# Side-chain swaps in a minibinder against ribosomal protein uS4

The target was small ribosomal subunit protein uS4 from Methanospirillum hungatei JF-1: MGYPGKNHKQYQTPKRPFELSRIEEETRLVIEYGLRNKREVWIAKGALRKYRKAAREIIALQSTGSEQARVERKKDELIGSLQRSGMLSENADIDDVLALKVEQQLDRRLQTQVYRRGFARSPKQARQFITHGHIAIGGRRVTIPGYTVSAKEQEEISYAGSSPLVSDIHSERQRIAKVGR

The starting design was a 94-residue minibinder: SREREEKNFELAQLIFSTLRDQAAYAREVVGQDDPELALEVEERFESLIGLLEYLIREAELTPAQRRAVRRMRREGVRMYEAYLEAKAEYERRR

Backbone model:
């Protein structure tokens, strides 16, 4: 017997933490965004946790009334960073950071951007092209599907110059064009 | 009914698939010295195992399906224990 049979210790958790809707939502995201598994959803949720924490700290500091010029600069830096990354609009306020959703973070993945901009016929194909070195940003090859693409960088996505996919007559380019882009 | 039994077993398979992803992710969390992340990982283990326990006790399942879900639950506990052991070992060496 390789396992301890202790049922009355740290393995005695509450019997029914029933969170089926969370499991279903995460499964939908994996399918929709072509993710490898739920880990990639949990990483994106972690990024949001950090943004929300920063926003709550700024709100708390605003209520103290001291060092308000420094607090305002911190707020502008946070909001500006999220605007540059394409997650917030030009007229966003601190409350909009608290309202961010995981889909907005997943939208910033290079994998998602490659698919939506028409370089691949599906999110799964986009992932394959990236990992095999077929995608570049500003002429620089990027092989990480989860790379966070800024608003400026999204306009600089292209096939890498060394990739056979640069050719319009390549059979896969013809199939991508036929998906009804 | 047969339809309900099939649906319940599919749910068990989904929960177990999530446990497998969780176990892989938990190995990455060991050694990061992030108490909030560690707590999240531990709560997710306990929640998923608890859902399997609920299905074993309360859901309509065939005897064969129930045996399979019990095996899933046992493997889930093994995964969680492996994580806790790895975490304890890391903390002793720190």
């Amino acid at each position: 017997m390789g396992y301890p049979g202790k049922n009355h210790k740290q393995y005695q958790t509450p019997k029914r933490p029933f969170e089926l809707s969370r499991i279903e939502e995460e499964t939908r995201l994996v399918i929709e965004y072509g993710l490898r598994n739920k880990r990639e959803v949990w990483i994106a949720k972690g990024a949001l946790r950090k943004y929300r924490k920063a926003a709550r700290e700024i709100i708390a500091l605003q209520s103290t009334g001291s060092e308000q010029a420094r607090v305002e600069r911190k707020k502008d830096e946070l909001i500006g960073s999220l605007q540059r990354s394409g997650m917030l609009s030009e007229n966003a306020d601190i409350d909009d950071v608290l309202a961010l959703k995981v889909e907005q973070q997943l939208d910033r993945r290079l994998q998602t951007q490659v698919y939506r901009r028409g370089f691949a016929r599906s999110p799964k194909q986009a992932r394959q092209f990236i990992t095999h070195g077929h995608i570049a940003i500003g002429g620089r090859r990027v092989t990480i599907p989860g790379y966070t693409v800024s608003a400026k960088e999204q306009e600089e996505i292209s096939y890498a110059g060394s990739s056979p996919l640069v050719s319009d007559i390549h059979s896969e380019r013809q199939r991508i064009a036929k998906v009804g882009r | 009914s047969r339809e309900r039994e099939e649906k319940n077993f599919e749910l068990a398979q989904l929960i177990f698939s999530t446990l497998r992803d969780q176990a892989a992710y938990a190995r990455e969390v060991v050694g990061q010295d992030d108490p909030e992340l560690a707590l999240e990982v531990e709560e997710r283990f306990e929640s998923l195992i608890g859902l399997l326990e609920y299905l074993i006790r309360e859901a309509e399942l065939t005897p064969a399906q129930r045996r399979a879900v019990r095996r899933m639950r046992r493997e889930g506990v093994r995964m969680y224990e492996a994580y806790l052991e790895a975490k304890a070992e890391y903390e002793r060496r720190r």

The site was largely helical. The binder's first helix lay across target Leu20, Ile23, Lys38, Arg39 and Trp42, while the following loop and second helix offered acidic side chains to target Arg49. The structures and outcomes described here are a model's predictions, and none was measured. Each mutant was made from, and compared with, the best design so far, called the incumbent.

## Arg57Lys

The thing to know about Arg57Lys is that it slightly strengthened the predicted interaction. Neither side chain at this second-helix position held a steady contact with the target. The pose shifted and binder Glu36 lost its salt bridge to target Arg49, which does not explain the gain. The mutant became the incumbent.

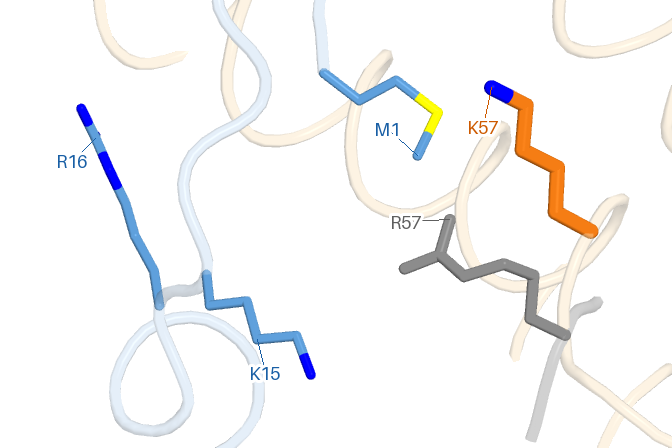
Arg57Lys, with the old side chain in gray, the new one in orange, and target Met1, Lys15 and Arg16 in blue. Here and below, any dashes link polar atoms that lie close in one sampled model; the text follows the consensus of the predictions, so the two can differ.

## Glu53Trp

Checked in silico, Glu53Trp looked like a downgrade. The second-helix glutamate had no lasting partner, and tryptophan only grazed target Gln10 and Thr13. Salt bridges to target Arg49 formed, but binder Glu46 lost its bridge to target Lys9. The large ring may have found too little surface to bury itself against. The swap was dropped.

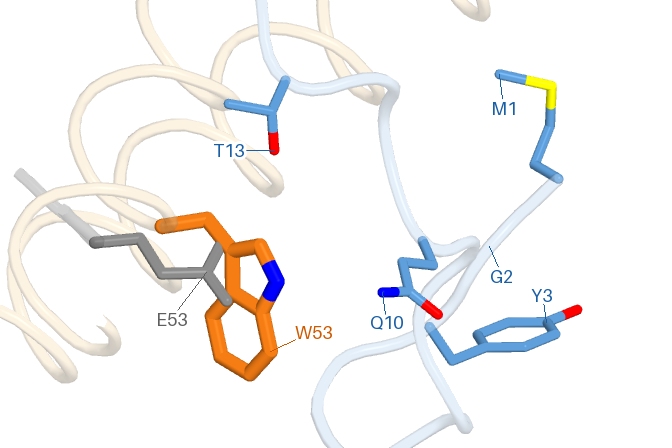
Glu53Trp, with target Tyr3, Gln10 and Thr13.

## Tyr25Phe

For Tyr25Phe, the predicted binding verdict was neutral. In the first helix, phenylalanine rested against target Arg39 and Trp42 just as tyrosine had, suggesting that the ring mattered more than its hydroxyl. The incumbent stayed.

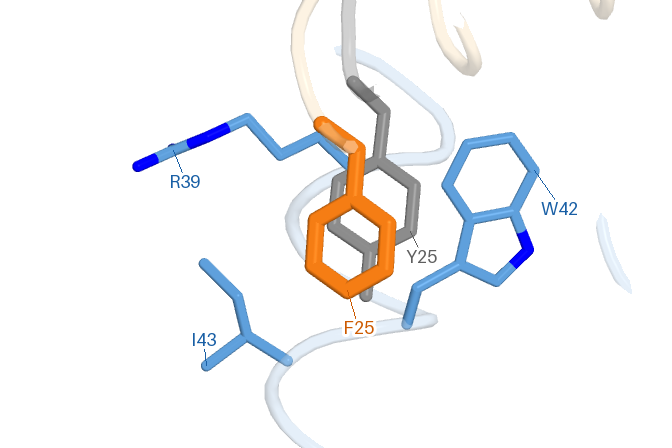
Tyr25Phe, with target Arg39, Trp42 and Ile43.

## Glu53Thr

In the Glu53Thr mutant, modelled binding was weaker than in the incumbent. Threonine gained a contact with target Tyr11 that glutamate had lacked, but the pose moved and binder Glu46 let go of target Lys9 and Tyr11. Both replacements of Glu53 removed a negative charge and cost the bridge to target Lys9, so either effect might underlie the setbacks. Glu53 was retained.

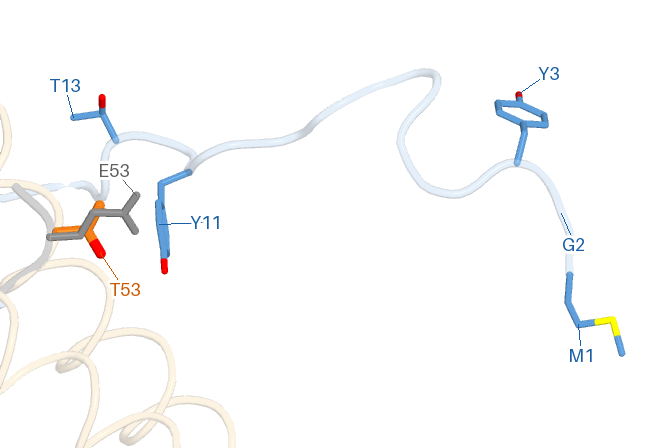
Glu53Thr, with target Tyr3, Tyr11 and Thr13.

## Asp21Ser

Applied to this binder, Asp21Ser was predicted to be detrimental to binding. From the first helix, aspartate had touched target Asn37 and Trp42 and hydrogen-bonded to the backbone of target Lys38. Serine kept only the Trp42 contact, probably because its short side chain could not stand in for the carboxylate. The swap was discarded.

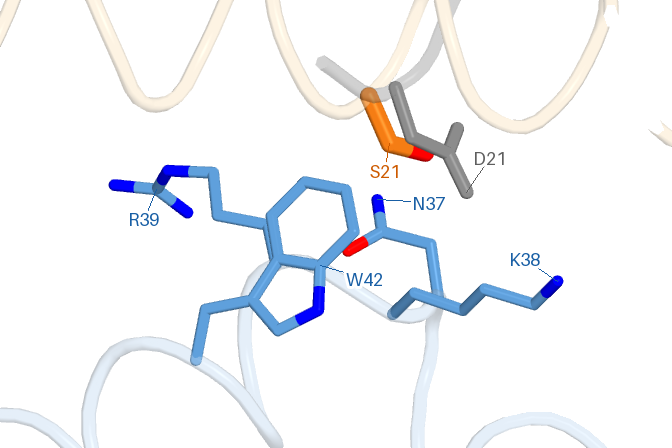
Asp21Ser, with target Asn37, Lys38, Arg39 and Trp42.

## Glu43Tyr

The thing to know about Glu43Tyr is that it left predicted binding about where it was. Neither residue engaged the target steadily from this second-helix position. The pose shifted, and binder Glu36 traded target Lys53 for Arg49, among other changes that may have cancelled out. The incumbent held.

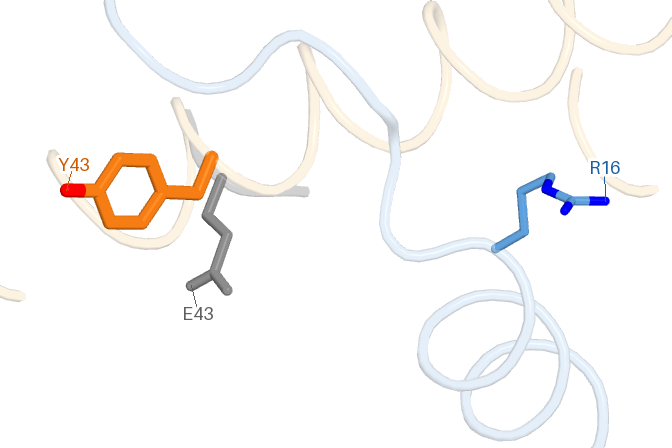
Glu43Tyr, with target Arg16.

## Ala24Glu

Checked in silico, Ala24Glu looked like an upgrade. Alanine had made no stable contact from the first helix. Glutamate formed a salt bridge with target Arg36, hydrogen-bonded to target Asn37 and leaned on target Arg39. Its length and negative charge apparently suited this basic patch, showing how a small residue beside an interface can leave partners unused. The swap was carried forward with Arg57Lys.

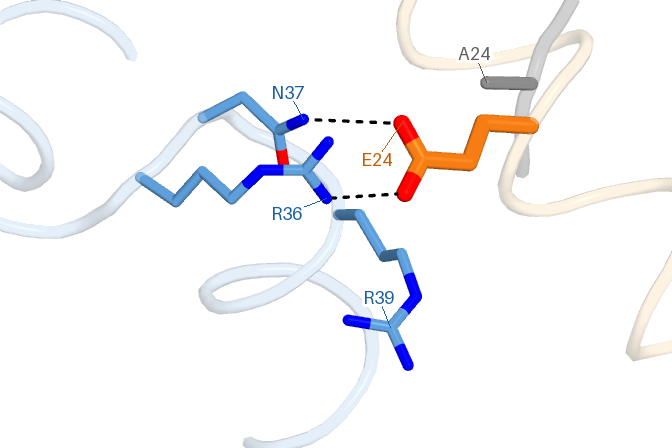
Ala24Glu, with target Arg36, Asn37 and Arg39.

## Glu28Thr

For Glu28Thr, the computed binding verdict was slightly unfavorable. One helical turn beyond binder Glu24, Glu28 had lain against target Arg39 and formed a salt bridge with it. The shorter, neutral threonine merely brushed that arginine, so the lost charge pair was the likely cost. Glu28 stayed.

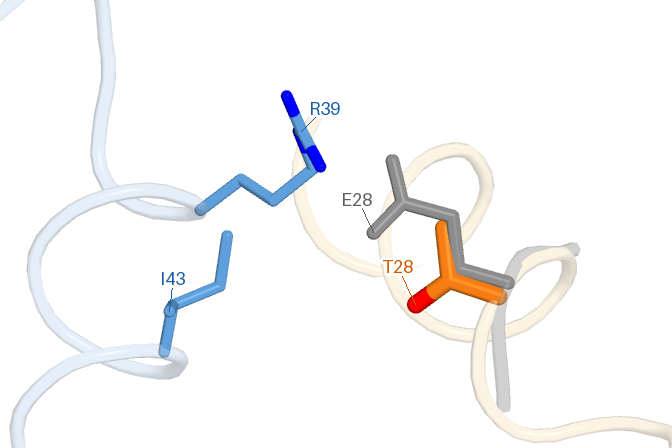
Glu28Thr, with target Arg39 and Ile43.

## Leu39Ala

In the Leu39Ala mutant, predicted binding was slightly stronger than in the incumbent. This second-helix position had no steady target contact before or after. Nearby, binder Arg44 left target Trp42 for a salt bridge with target Glu19, and binder Glu43 paired with target Arg22, so the benefit may have been indirect. The swap was kept.

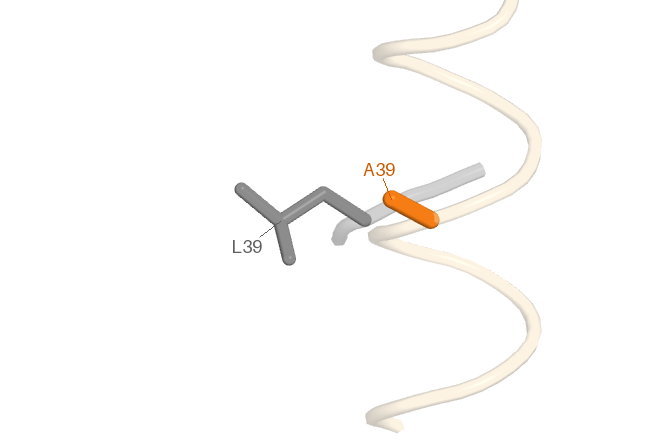
Leu39Ala, with no target residue near enough to be drawn.

## Tyr25Arg

Applied to this binder, Tyr25Arg was predicted to be severely detrimental to binding. Tyrosine had nestled against target Arg39, Trp42 and Ile43, whereas arginine kept only Trp42. Binder Glu24 also lost its hold on target Asn37 and Arg39. Since phenylalanine had been tolerated, the likely causes were the missing aromatic ring and a positive charge placed in a basic patch. The swap was rejected.

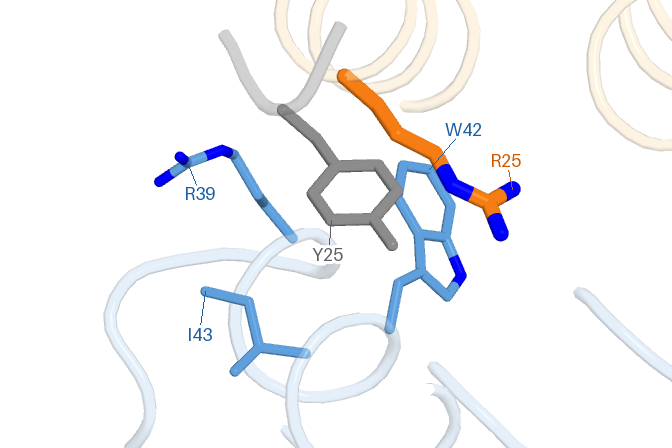
Tyr25Arg, with target Arg39, Trp42 and Ile43.

## Glu81Arg

The thing to know about Glu81Arg is that it weakened the modelled interaction. Neither side chain made lasting contact from the third helix, although binder Glu40 lost a salt bridge to target Arg49. The contacts offered no direct explanation, and the incumbent stood.

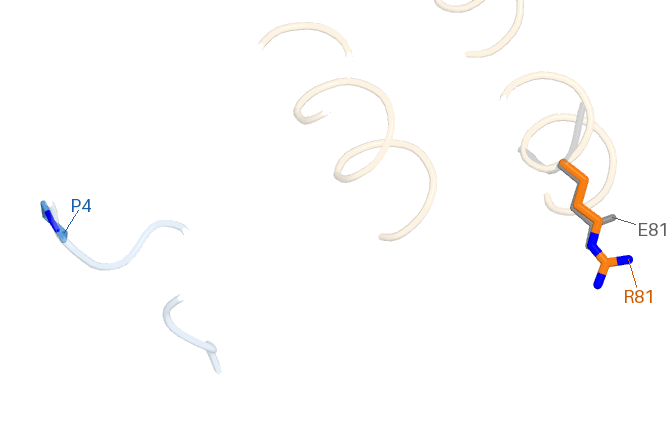
Glu81Arg, with target Pro4.

## Arg44Ser

Checked in silico, Arg44Ser looked like a step down. The second-helix arginine had bridged to target Glu19 and Glu26, despite lying close to the like charge of target Arg22. Serine offered only a hydrogen bond to Arg22, and binder Ser47 and Leu48 lost touch with target Glu19. This acidic stretch seemed to favor a long, positive side chain, and Arg44 remained.

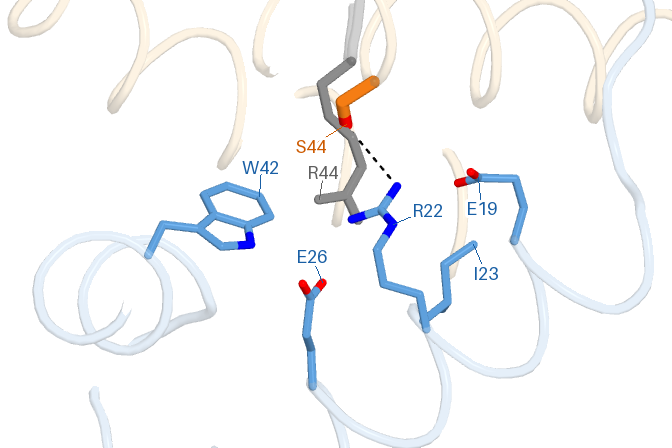
Arg44Ser, with target Glu19, Arg22 and Glu26.

## Gln22Lys

For Gln22Lys, the predicted binding verdict was favorable. Both first-helix side chains lay against target Trp42, and no other contacts changed. Lysine can interact with an aromatic ring through its hydrocarbon stem or its positive charge, but the contacts did not establish either as the cause. This mutant became the incumbent.

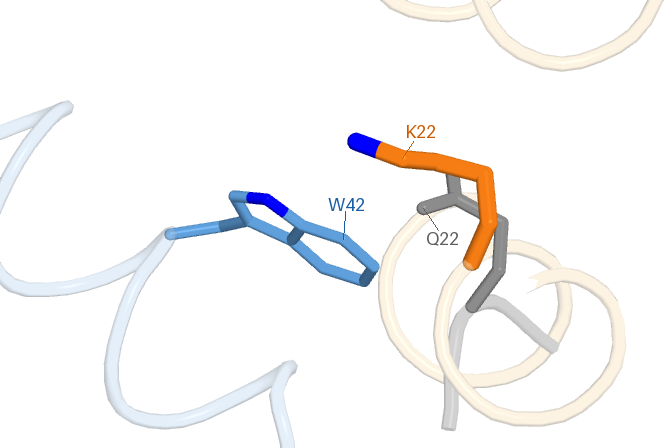
Gln22Lys, with target Trp42.

## Tyr25Phe in the updated binder

In this Tyr25Phe mutant, computed binding was about as strong as in the incumbent. Either ring touched target Arg39, Trp42 and Ile43. Elsewhere, salt bridges to target Arg49 disappeared while binder Lys57 reached target Met1 and Tyr3. The hydroxyl again appeared dispensable, but tyrosine stayed.

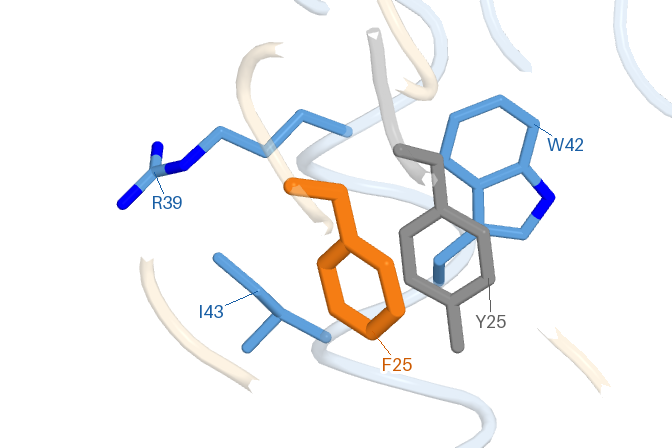
Tyr25Phe, with target Arg39, Trp42 and Ile43.

## Glu46Leu

Applied to this binder, Glu46Leu was predicted to be highly detrimental to binding. Glutamate had rested on target Tyr11 from the second helix. With leucine, the model could not place the binder reliably, so no particular contact could be blamed. The swap was dropped.

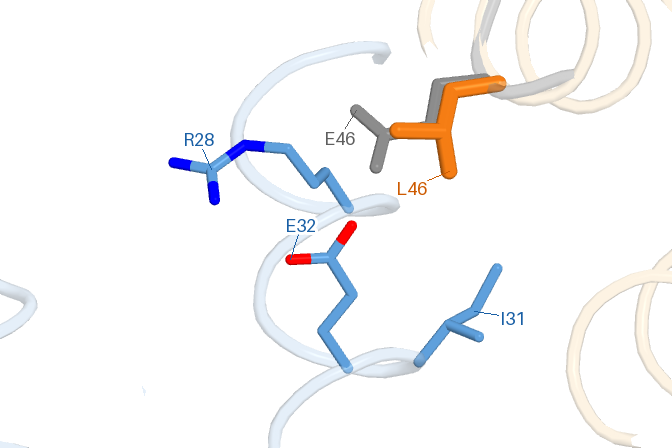
Glu46Leu, with the old binder laid onto the new pose beside target Arg28, Ile31 and Glu32.

## The resulting design

The best design was the Gln22Lys mutant, which also carried Arg57Lys, Ala24Glu and Leu39Ala. It was predicted to bind far better than the starting design, and its interface was modelled with confidence.

Its sequence was: SREREEKNFELAQLIFSTLRDKAEYAREVVGQDDPELAAEVEERFESLIGLLEYLIKEAELTPAQRRAVRRMRREGVRMYEAYLEAKAEYERRR

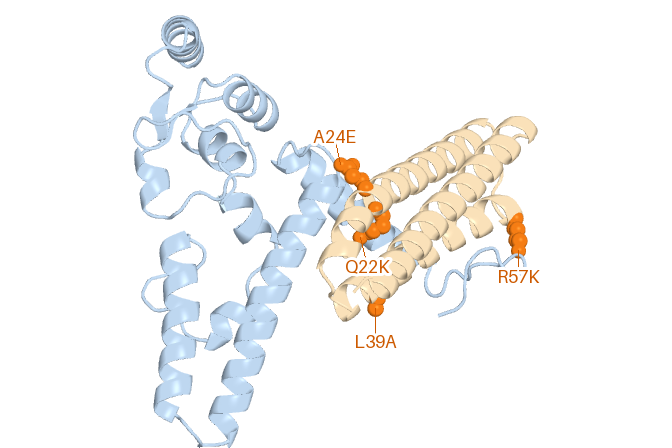
The whole complex, with the target in pale blue, the binder in pale orange and the changed side chains as orange spheres.

## What this target wants from a binder

The predictions favored a first helix that met the target's basic Arg36 to Arg39 stretch with acidic side chains at binder positions 21, 24 and 28. Against target Trp42, they favored lysine at position 22 and an aromatic ring, tyrosine or phenylalanine, at 25. In the second helix, they preferred arginine at 44, facing target Glu19 and Glu26, and glutamates at 46 and 53, beside target Tyr11. Binder leucines 11, 14, 48 and 51 covered target Leu20 and Ile23, though none was varied. Binder Ala39 and Lys57 brought small gains without steady contacts of their own.

The swaps most to avoid, by these predictions, were arginine at binder position 25 and leucine at 46. Shortening the charged side chains at 21, 44 or, more mildly, 28 was also disfavored, as were tryptophan or threonine at 53 and arginine at 81.